The surface that this binder covers is mostly greasy and rich in proline. Loops supply nearly all of it, and one short strand runs along its edge. The target is plastocyanin from the chloroplast of Micrococcaceae, a small copper protein that carries electrons in photosynthesis; the chain shown may be one domain of it. The binder is a nanobody, a single antibody domain that reaches its target mainly through three variable loops, CDR1 to CDR3. No design described here has been made or tested: the structures are models, and every effect on binding is a prediction.

Target sequence: MIAGADDGVASVMRFIEPKVVIHVGESVSFVNNGMGEPHTVTFGAEPANPFPPLGDPTNYTGGQLNSGILPPGVTFTVTFNKAGVYDYICALHDYFGMVGKVVVKD
Starting nanobody: QVQLQESGGGLVQAGGSLRLSCAASGNISSIISMGWYRQAPGKEREFVAGIVFSYTSYADSVKGRFTISRDNAKNTVYLQMNSLKPEDTAVYYCAALDRSIYKQYWGQGTQVTVSS

This is the structural model for those sequences.
Amino acid sequence: MIAGADDGVASVMRFIEPKVVIHVGESVSFVNNGMGEPHTVTFGAEPANPFPPLGDPTNYTGGQLNSGILPPGVTFTVTFNKAGVYDYICALHDYFGMVGKVVVKD
Amino acid sequence: QVQLQESGGGLVQAGGSLRLSCAASGNISSIISMGWYRQAPGKEREFVAGIVFSYTSYADSVKGRFTISRDNAKNTVYLQMNSLKPEDTAVYYCAALDRSIYKQYWGQGTQVTVSS
């Protein structure tokens, strides 16, 4: 899974693979491969300020999770331990539709 | 094994200024962000300011009055606090996020007291 990217002419702020399907116990890695824009990976309730990390990405079963600010080149990995459908956003760019979904099957 | 040492707290009159420092030491190669949090008596710890590379962020209550900066050569972050108000009275904690274990390290805290 890849976070958004800049193309040098216009900023394109979207998750490149907006839907990912995995099984319980598997992980998704989110990497900011853009040229300069910061991003977040935020599940559940959007925090008032997206800078602080929230929740436990090594054992995600739902609720609030926030990566904090991911500069270019930094990876954020989440391990999903409960089946379900988990919508996520970039809390800095959700106005532009920077959203995605992880489907976790048994 | 990261240690954070805050300094610069103290007593100041309203309208005054203080500069907090936080020096990081130990195995710091995996630290990607540093920030300041504060906790007033009877309240939960709250985010104040943070820095990741050149990106900075501030709580609304301090924006325009507080400035975070970093000296990479010294592995130190600073919080310049201007136009201090009595409601800024709190213990200020430095925090550093380790990306490899996804864990925040915390300093011991430094007391800031703003008298009216």
């Amino acid at each position: 899974m890849i976070a958004g990217a800049d193309d040098g002419v216009a900023s394109v702020m979207r998750f490149i693979e907006p839907k990912v399907v995995i099984h319980v116990g598997e992980s998704v890695s989110f990497v900011n491969n853009g040229m300069g824009e910061p991003h977040t990976v935020t599940f559940g309730a959007e925090p008032a300020n997206p800078f602080p990390p929230l929740g436990d990405p090594t054992n995600y079963t739902g609720g609030q999770l926030n990566s904090g600010i991911l500069p270019p080149g930094v990876t954020f990995t989440v391990t999903f331990n409960k089946a379900g459908v988990y919508d996520y956003i970039c809390a800095l760019h959700d106005y532009f539709g920077m959203v995605g979904k992880v489907v976790v099957k048994d | 094994q990261v240690q954070l040492q805050e300094s610069g707290g103290g007593l100041v009159q309203a309208g005054g200024s203080l500069r907090l420092s936080c020096a990081a030491s130990g195995n710091i190669s995996s630290i990607i962000s540093m920030g300041w949090y504060r906790q007033a008596p009877g309240k939960e710890r709250e985010f104040v300011a943070g820095i990741v590379f050149s990106y900075t962020s501030y709580a609304d209550s301090v924006k325009g009055r507080f400035t975070i900066s970093r000296d990479n050569a010294k592995n130190t972050v600073y919080l310049q606090m201007n136009s201090l108000k009595p409601e800024d009275t709190a213990v200020y904690y430095c925090a550093a996020l380790d990306r490899s274990i996804y864990k925040q390290y915390w300093g011991q805290g430094t007391q800031v007291t703003v008298s009216s």

Residues are numbered sequentially along each chain, so the nanobody numbers do not follow an antibody scheme.

On the target, the loop residues P38, N49, F51, P52, P53, P57, S67, G68, I69, L70, P71, P72 and L92 form most of the modelled site, with V74, T75 and F76 from a strand. F51 sits in the middle of many contacts. In the starting nanobody, S33 (CDR1), V52, Y55 and S57 (CDR2) and the framework residue F47 all touch it. F53 in CDR2 lies against P71. In CDR3, L97 and Q104 rest on P53, while Y102 covers P53, P57, S67 and F76 and its side chain hydrogen-bonds to the backbone of N66 and S67. Polar contacts to N49 come from S57 and from the backbone of Y58. This starting nanobody is the first reference; a swap replaces it only by coming out ahead.

Step 1: Y55→Q with Y102→R

Swapping Y55→Q in CDR2 and Y102→R in CDR3 comes out far behind in the prediction, so the reference stays. In the reference, Y55 packs against target residues P38, F51 and I69, and Y102 spans P53, P57, S67 and F76 while bonding to the backbone of N66 and S67. The variant cannot be placed reliably, so its new contacts are unknown. Both swaps remove an aromatic ring from a largely nonpolar surface, which probably hurts, but the pair does not show which loss matters more.

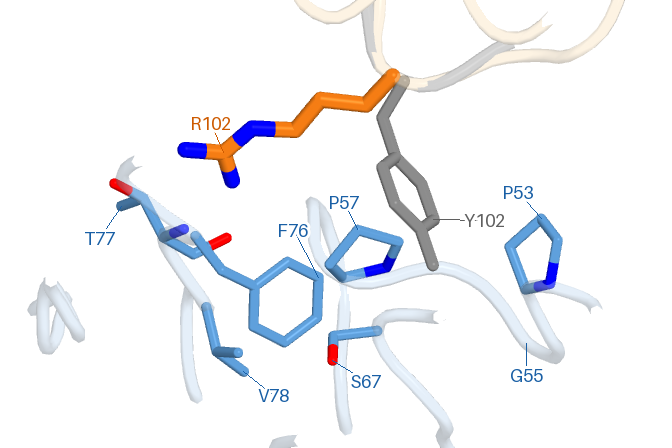
Y102→R laid onto the earlier pose, with the old side chain in gray, the new one in orange and target residues including P53, P57, S67 and F76 in blue. Here and below, any dashes link polar atoms that lie close in one sampled model; the text counts only contacts that most of the models share.

Step 2: S33→H with G50→S

The next pair is S33→H in CDR1 and G50→S in CDR2. Its predicted effect is strongly negative, and the reference is unchanged. S33 is a small residue resting on the target's F51, and G50 only grazes the same ring. Both replacements are larger, so crowding around F51 is a plausible cause. The model gives no dependable placement to confirm it, and the two swaps cannot be separated.

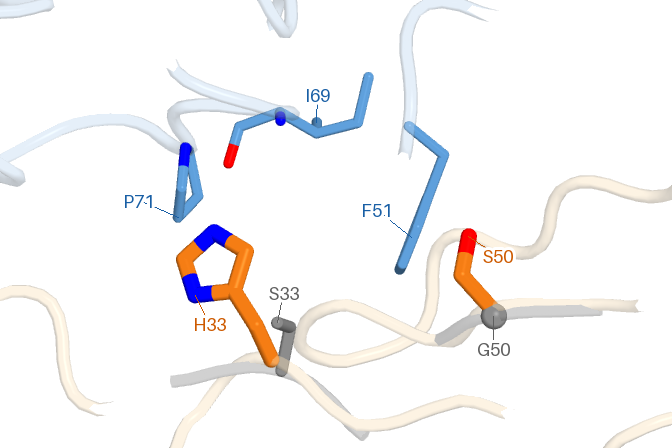
S33→H and G50→S laid onto the earlier pose, near target residues F51, I69 and P71.

Step 3: M34→W with Y102→L

Here M34→W in CDR1 is joined by Y102→L in CDR3, and the design falls far behind in the prediction. The reference carries on as before. M34 makes only slight contact with the target's F51, whereas Y102 is one of the busiest residues in the interface. Leucine is nonpolar, but it has neither the ring nor the hydroxyl of tyrosine, so it cannot make the side-chain hydrogen bonds to N66 and S67. That may contribute; the much bulkier tryptophan at 34 may too.

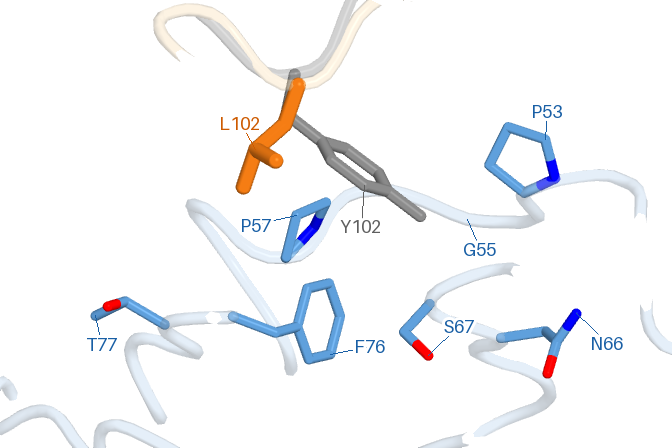
Y102→L laid onto the earlier pose, with target residues P53, P57, N66, S67 and F76 among those drawn.

Step 4: S33→M with Y102→T

S33→M and Y102→T together come out far behind, again leaving the reference in place. S33 touches F51 on the target, and methionine brings a longer, greasier side chain to that spot. Threonine keeps a hydroxyl at 102 but gives up the aromatic ring that covers P53, P57 and F76. A hydroxyl without the ring is probably a poor substitute, though the change at 33 clouds that reading and the new pose is too uncertain to help.

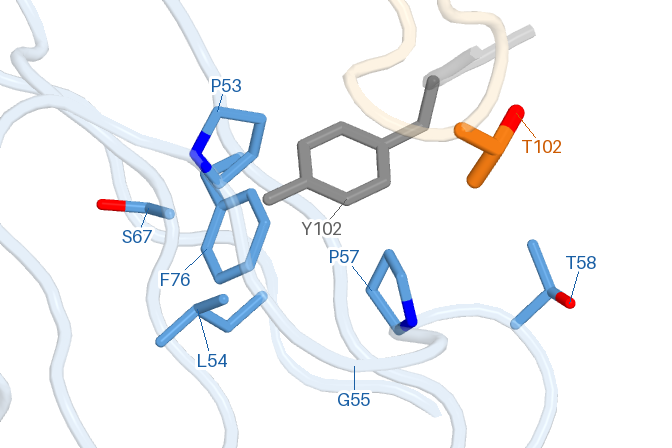
Y102→T laid onto the earlier pose, facing target residues that include P53, P57, S67 and F76.

Step 5: Y55→H

This step has a single swap, Y55→H in CDR2, and its predicted effect is strongly negative. The reference is retained. Since nothing else changes, the loss belongs to this position. Y55 lies over P38, F51 and I69 of the target, a nonpolar patch. Histidine is still aromatic, but it is smaller and more polar, which likely makes it a weaker match for that patch. No trustworthy pose is available to show where it goes.

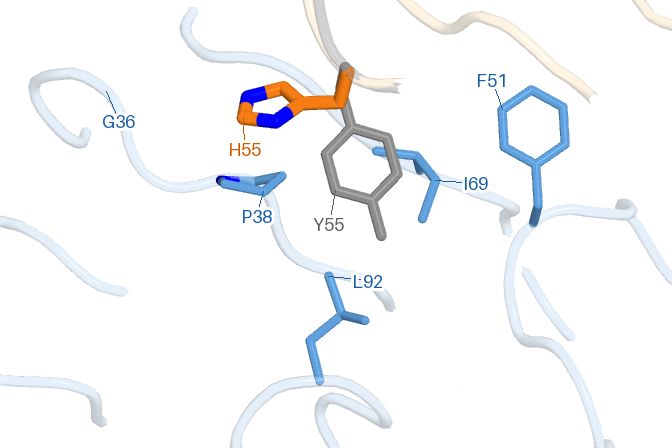
Y55→H laid onto the earlier pose, beside target residues P38, F51, I69 and L92.

Step 6: F53→Y with Y102→L

F53→Y in CDR2 and Y102→L in CDR3 make a pair that lands far behind in the prediction, and the reference does not move. F53 packs on the target's P71; tyrosine would keep the ring and add a hydroxyl. Y102 gives up its ring and its hydrogen-bonding group, as it did in the earlier leucine swap. Losing those features is a reasonable suspect, but F53→Y is not tested by itself, so its own effect stays open.

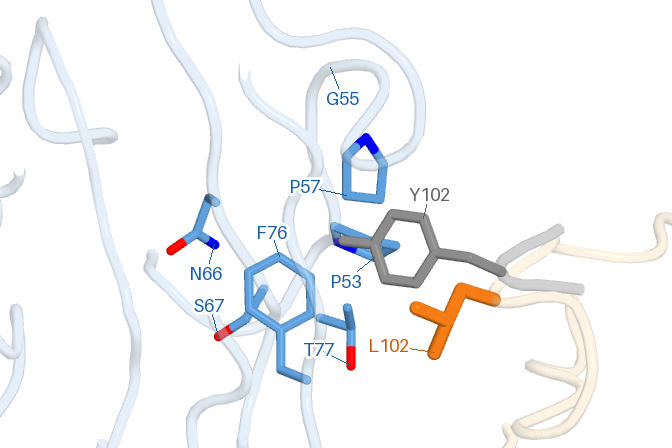
Y102→L laid onto the earlier pose, near target residues P53, P57, N66, S67 and F76.

Step 7: S33→Q with S57→E

S33→Q in CDR1 and S57→E in CDR2 come out level with the reference, which is therefore kept. This time the contacts can be read. Q33 still packs on the target's F51 and adds a side-chain hydrogen bond to that residue's backbone. E57 also stays against F51 but loses the bond that S57 made to N49. Elsewhere, the binder's R99 now reaches V74. One polar contact gained and one lost may roughly cancel, though the separate contributions are unknown.

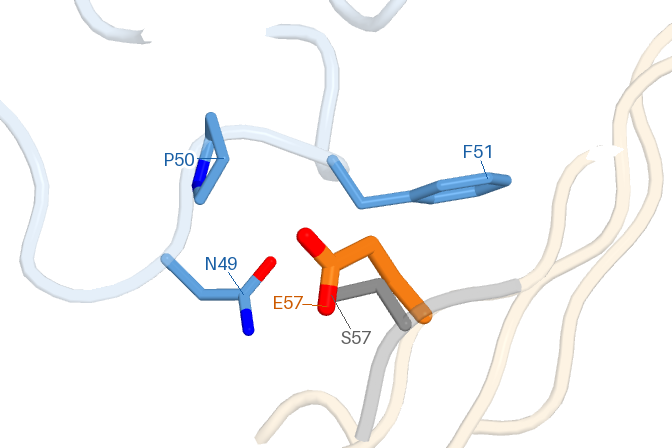
S57→E beside target residues N49, P50 and F51.

Step 8: M34→G with Y55→N

With M34→G in CDR1 and Y55→N in CDR2, the design drops far behind in the prediction. The reference remains. M34 has little direct contact with the target, while Y55 packs on P38, F51 and I69. Asparagine is small, polar and without a ring, so it probably covers this nonpolar patch poorly. Glycine removes a whole side chain at 34, however, and could also disturb the loop. The contacts cannot divide the blame.

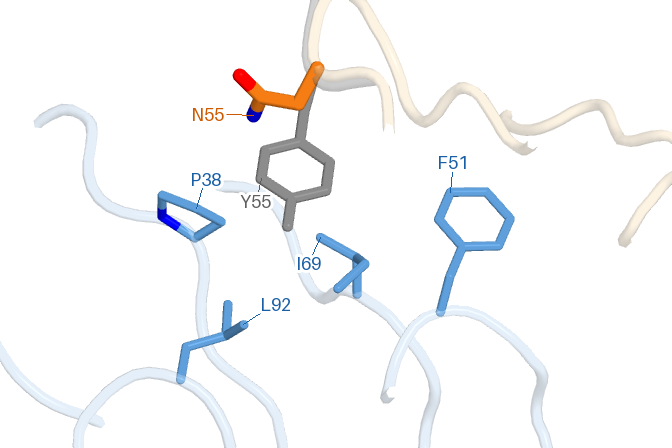
Y55→N laid onto the earlier pose, close to target residues P38, F51, I69 and L92.

Step 9: L97→F

L97→F in CDR3, made alone, has a strongly negative predicted effect, and the reference stands. L97 packs on P53 of the target. Phenylalanine is just as nonpolar, so greasiness by itself does not secure this position. Its larger, flat ring may not fit where leucine does, but the variant has no reliable pose in which to check the idea.

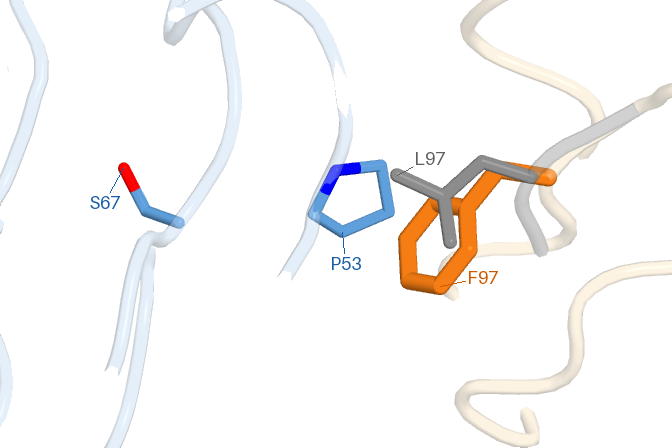
L97→F laid onto the earlier pose, with target residues P53 and S67.

Step 10: S57→K with Y102→N

S57→K in CDR2 and Y102→N in CDR3 come out far behind together, and the reference is not replaced. S57 bonds to N49 and touches F51 on the target; lysine is longer and positively charged. At 102, asparagine can form hydrogen bonds but lacks the broad ring that lies over P53, P57 and F76. The missing ring is a likely part of the loss. Whether lysine adds to it cannot be told from this pair.

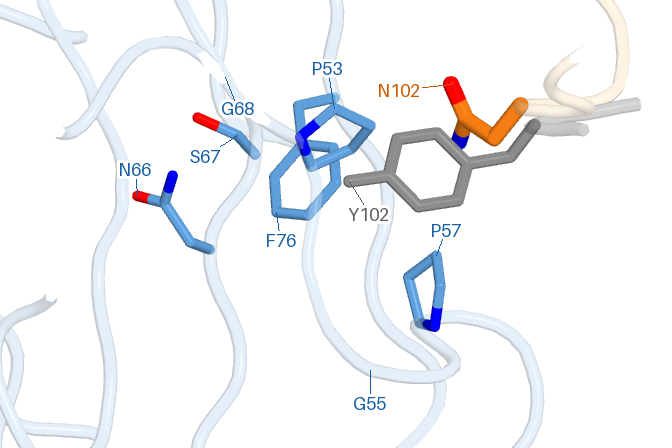
Y102→N laid onto the earlier pose, with P53, P57, N66, S67 and F76 among the target residues shown.

Step 11: S33→P with A59→F

The pair S33→P in CDR1 and A59→F in CDR2 is predicted to do far worse than the reference, which stays. S33 rests on the target's F51, and A59 only brushes N49. Proline restricts the backbone, and phenylalanine is much larger than alanine, so either might upset the local fit. That is an inference from shape alone, as the model does not settle on a position for this variant.

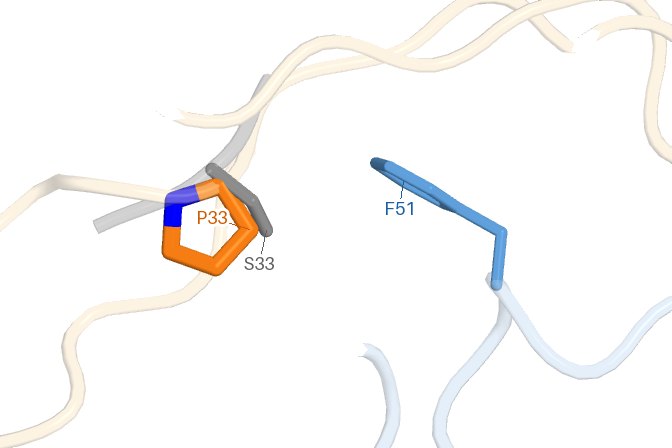
S33→P laid onto the earlier pose, next to target residue F51.

Step 12: Y55→F with Y102→R

Y55→F in CDR2 is combined with Y102→R in CDR3, and the result sits far behind in the prediction, with no change of reference. Phenylalanine keeps the ring at 55 and removes only the hydroxyl, a mild change over P38, F51 and I69. Arginine at 102 is the more drastic one, putting a charged, flexible chain where a ring covered P53, P57 and F76. It is the likelier source of trouble, but the pair does not prove it or clear Y55→F.

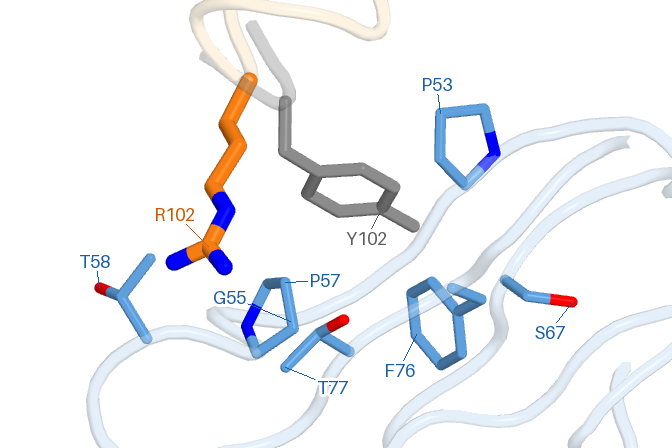
Y102→R laid onto the earlier pose, with P53, P57, S67 and F76 among the target residues shown.

Step 13: L97→H

Alone again, position 97 takes L97→H, and the predicted effect is strongly negative. The reference is unaltered. Leucine packs on the target's P53, a nonpolar contact. Histidine is more polar and carries a ring, and both features may count against it here. Its actual contacts cannot be read with confidence.

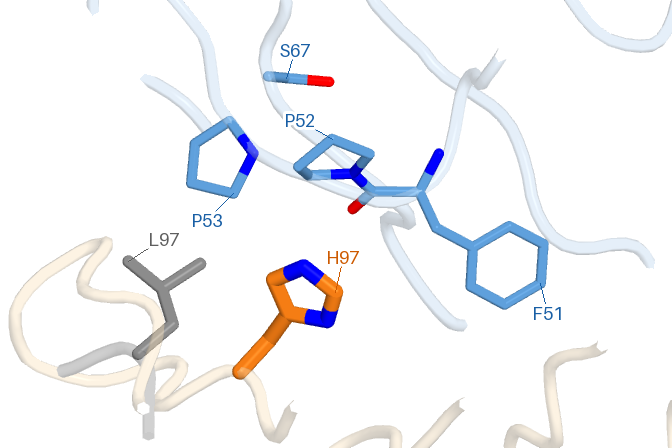
L97→H near target residues F51, P52, P53 and S67.

Step 14: F53→M

F53→M in CDR2 comes out ahead in the prediction and becomes the new reference. F53 packs on the target's P71, and M53 does the same, so the listed contact does not explain the gain. Methionine stays nonpolar but swaps a rigid ring for a flexible chain, which may settle more easily against proline. As the only change, it earns the predicted improvement outright.

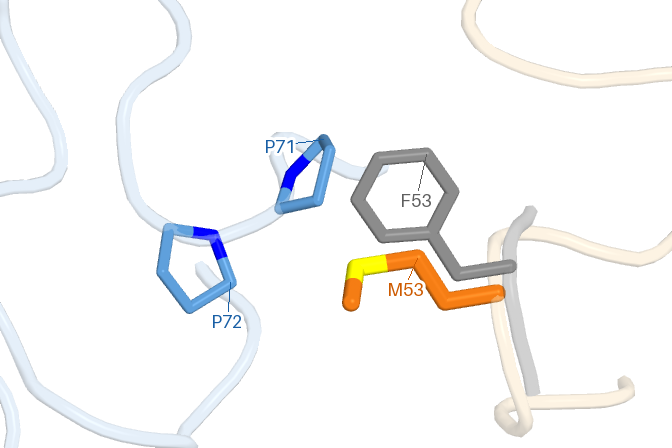
F53→M beside target residues P71 and P72.

Step 15: L97→N

Made on the new reference with M53, L97→N in CDR3 falls far behind in the prediction, and that reference is kept. L97 still packs on P53 of the target. Asparagine is polar and less greasy than leucine, so it probably gives up much of this nonpolar contact. The variant's pose is too doubtful to say more.

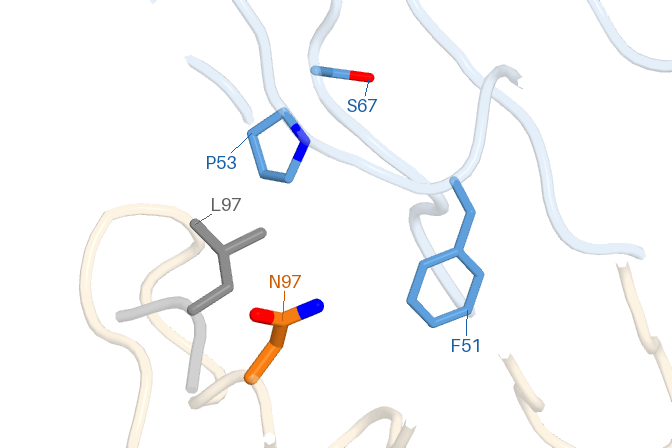
L97→N near target residues F51, P53 and S67.

Step 16: G50→P

G50→P in CDR2 has a strongly negative predicted effect, so the M53 design remains the reference. G50 has almost no contact with the target beyond a light touch on F51, and a lost contact therefore explains little. Glycine is the most flexible residue and proline the most constrained, so the likelier problem is a change in the shape of the loop.

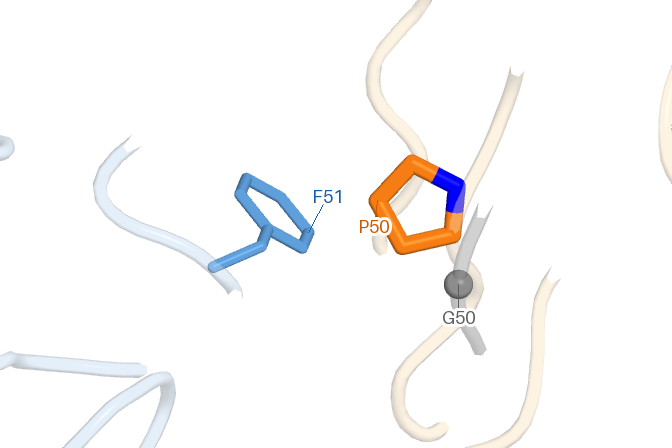
G50→P facing target residue F51.

Step 17: V52→G

V52→G, also in CDR2, comes out far behind, and the reference holds. In that design V52 packs on F51, I69 and P71 of the target, at the core of the greasy surface. Glycine has no side chain to fill the space, and the lost nonpolar contact is a probable reason for the drop. Added backbone freedom could also play a part.

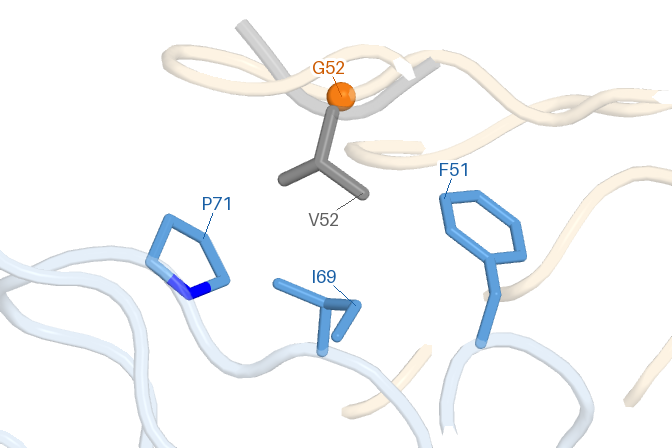
V52→G laid onto the earlier pose, among target residues F51, I69 and P71.

Step 18: I32→F with M34→V

I32→F and M34→V, both in CDR1, come out ahead in the prediction and together form the new reference. F32 packs on P71 and V74 of the target, just as I32 did, and V34 grazes F51 much as M34 did. R99 in CDR3 now also packs on V74, but that contact appeared in step 7 without a predicted gain, so it is not a full explanation. The larger aromatic surface at 32 may help; the pair leaves the credit shared.

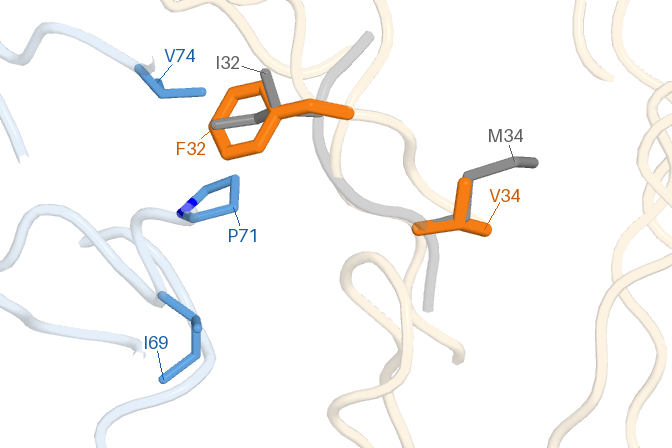
I32→F and M34→V near target residues I69, P71 and V74.

The design that stands at the end

The best design overall carries three swaps from the start: F53→M, I32→F and M34→V. It is predicted to be far better than the starting nanobody, although its modelled interface is only moderately certain.

Final nanobody: QVQLQESGGGLVQAGGSLRLSCAASGNISSIFSVGWYRQAPGKEREFVAGIVMSYTSYADSVKGRFTISRDNAKNTVYLQMNSLKPEDTAVYYCAALDRSIYKQYWGQGTQVTVSS

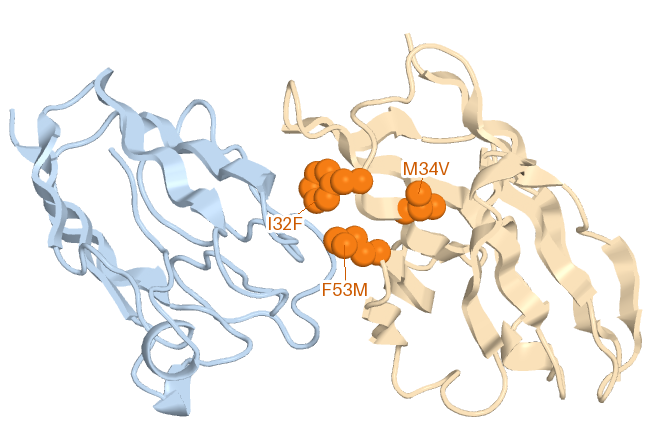
The whole final complex, with the target in pale blue, the binder in pale orange and the side chains that differ from the start as orange spheres.

What this surface wants from a binder

The predictions favor a snug, mostly nonpolar binder face, with a few polar contacts at particular places. In CDR2, V52 fills space against F51, I69 and P71, and removing its side chain is costly. Beside it, position 55 favors tyrosine over P38, F51 and I69; histidine alone fails, while glutamine, asparagine and phenylalanine were seen only in losing pairs. Position 53 favors a flexible, nonpolar methionine against P71. G50 is best left as glycine, since proline there is predicted to be very harmful.

In CDR3, position 97 is strict: leucine suits P53, and phenylalanine, histidine and asparagine each fail alone. Y102 joins a broad ring to a side-chain hydrogen bond with the target's backbone. Arginine, leucine, threonine and asparagine all appear there in losing designs, but always with a second swap, so the case for tyrosine is strong without being isolated.

In CDR1, phenylalanine at 32 with valine at 34 is favored as a pair against P71 and V74. Positions 33 and 57 look more tolerant, because glutamine and glutamate there together leave the prediction unchanged. Histidine, methionine and proline at 33, and lysine at 57, occur only in losing pairs and remain unresolved. Overall, the things to avoid are polar replacements over the proline-rich patch, lost side chains at its center, and the assumption that any greasy residue will fit as well as another.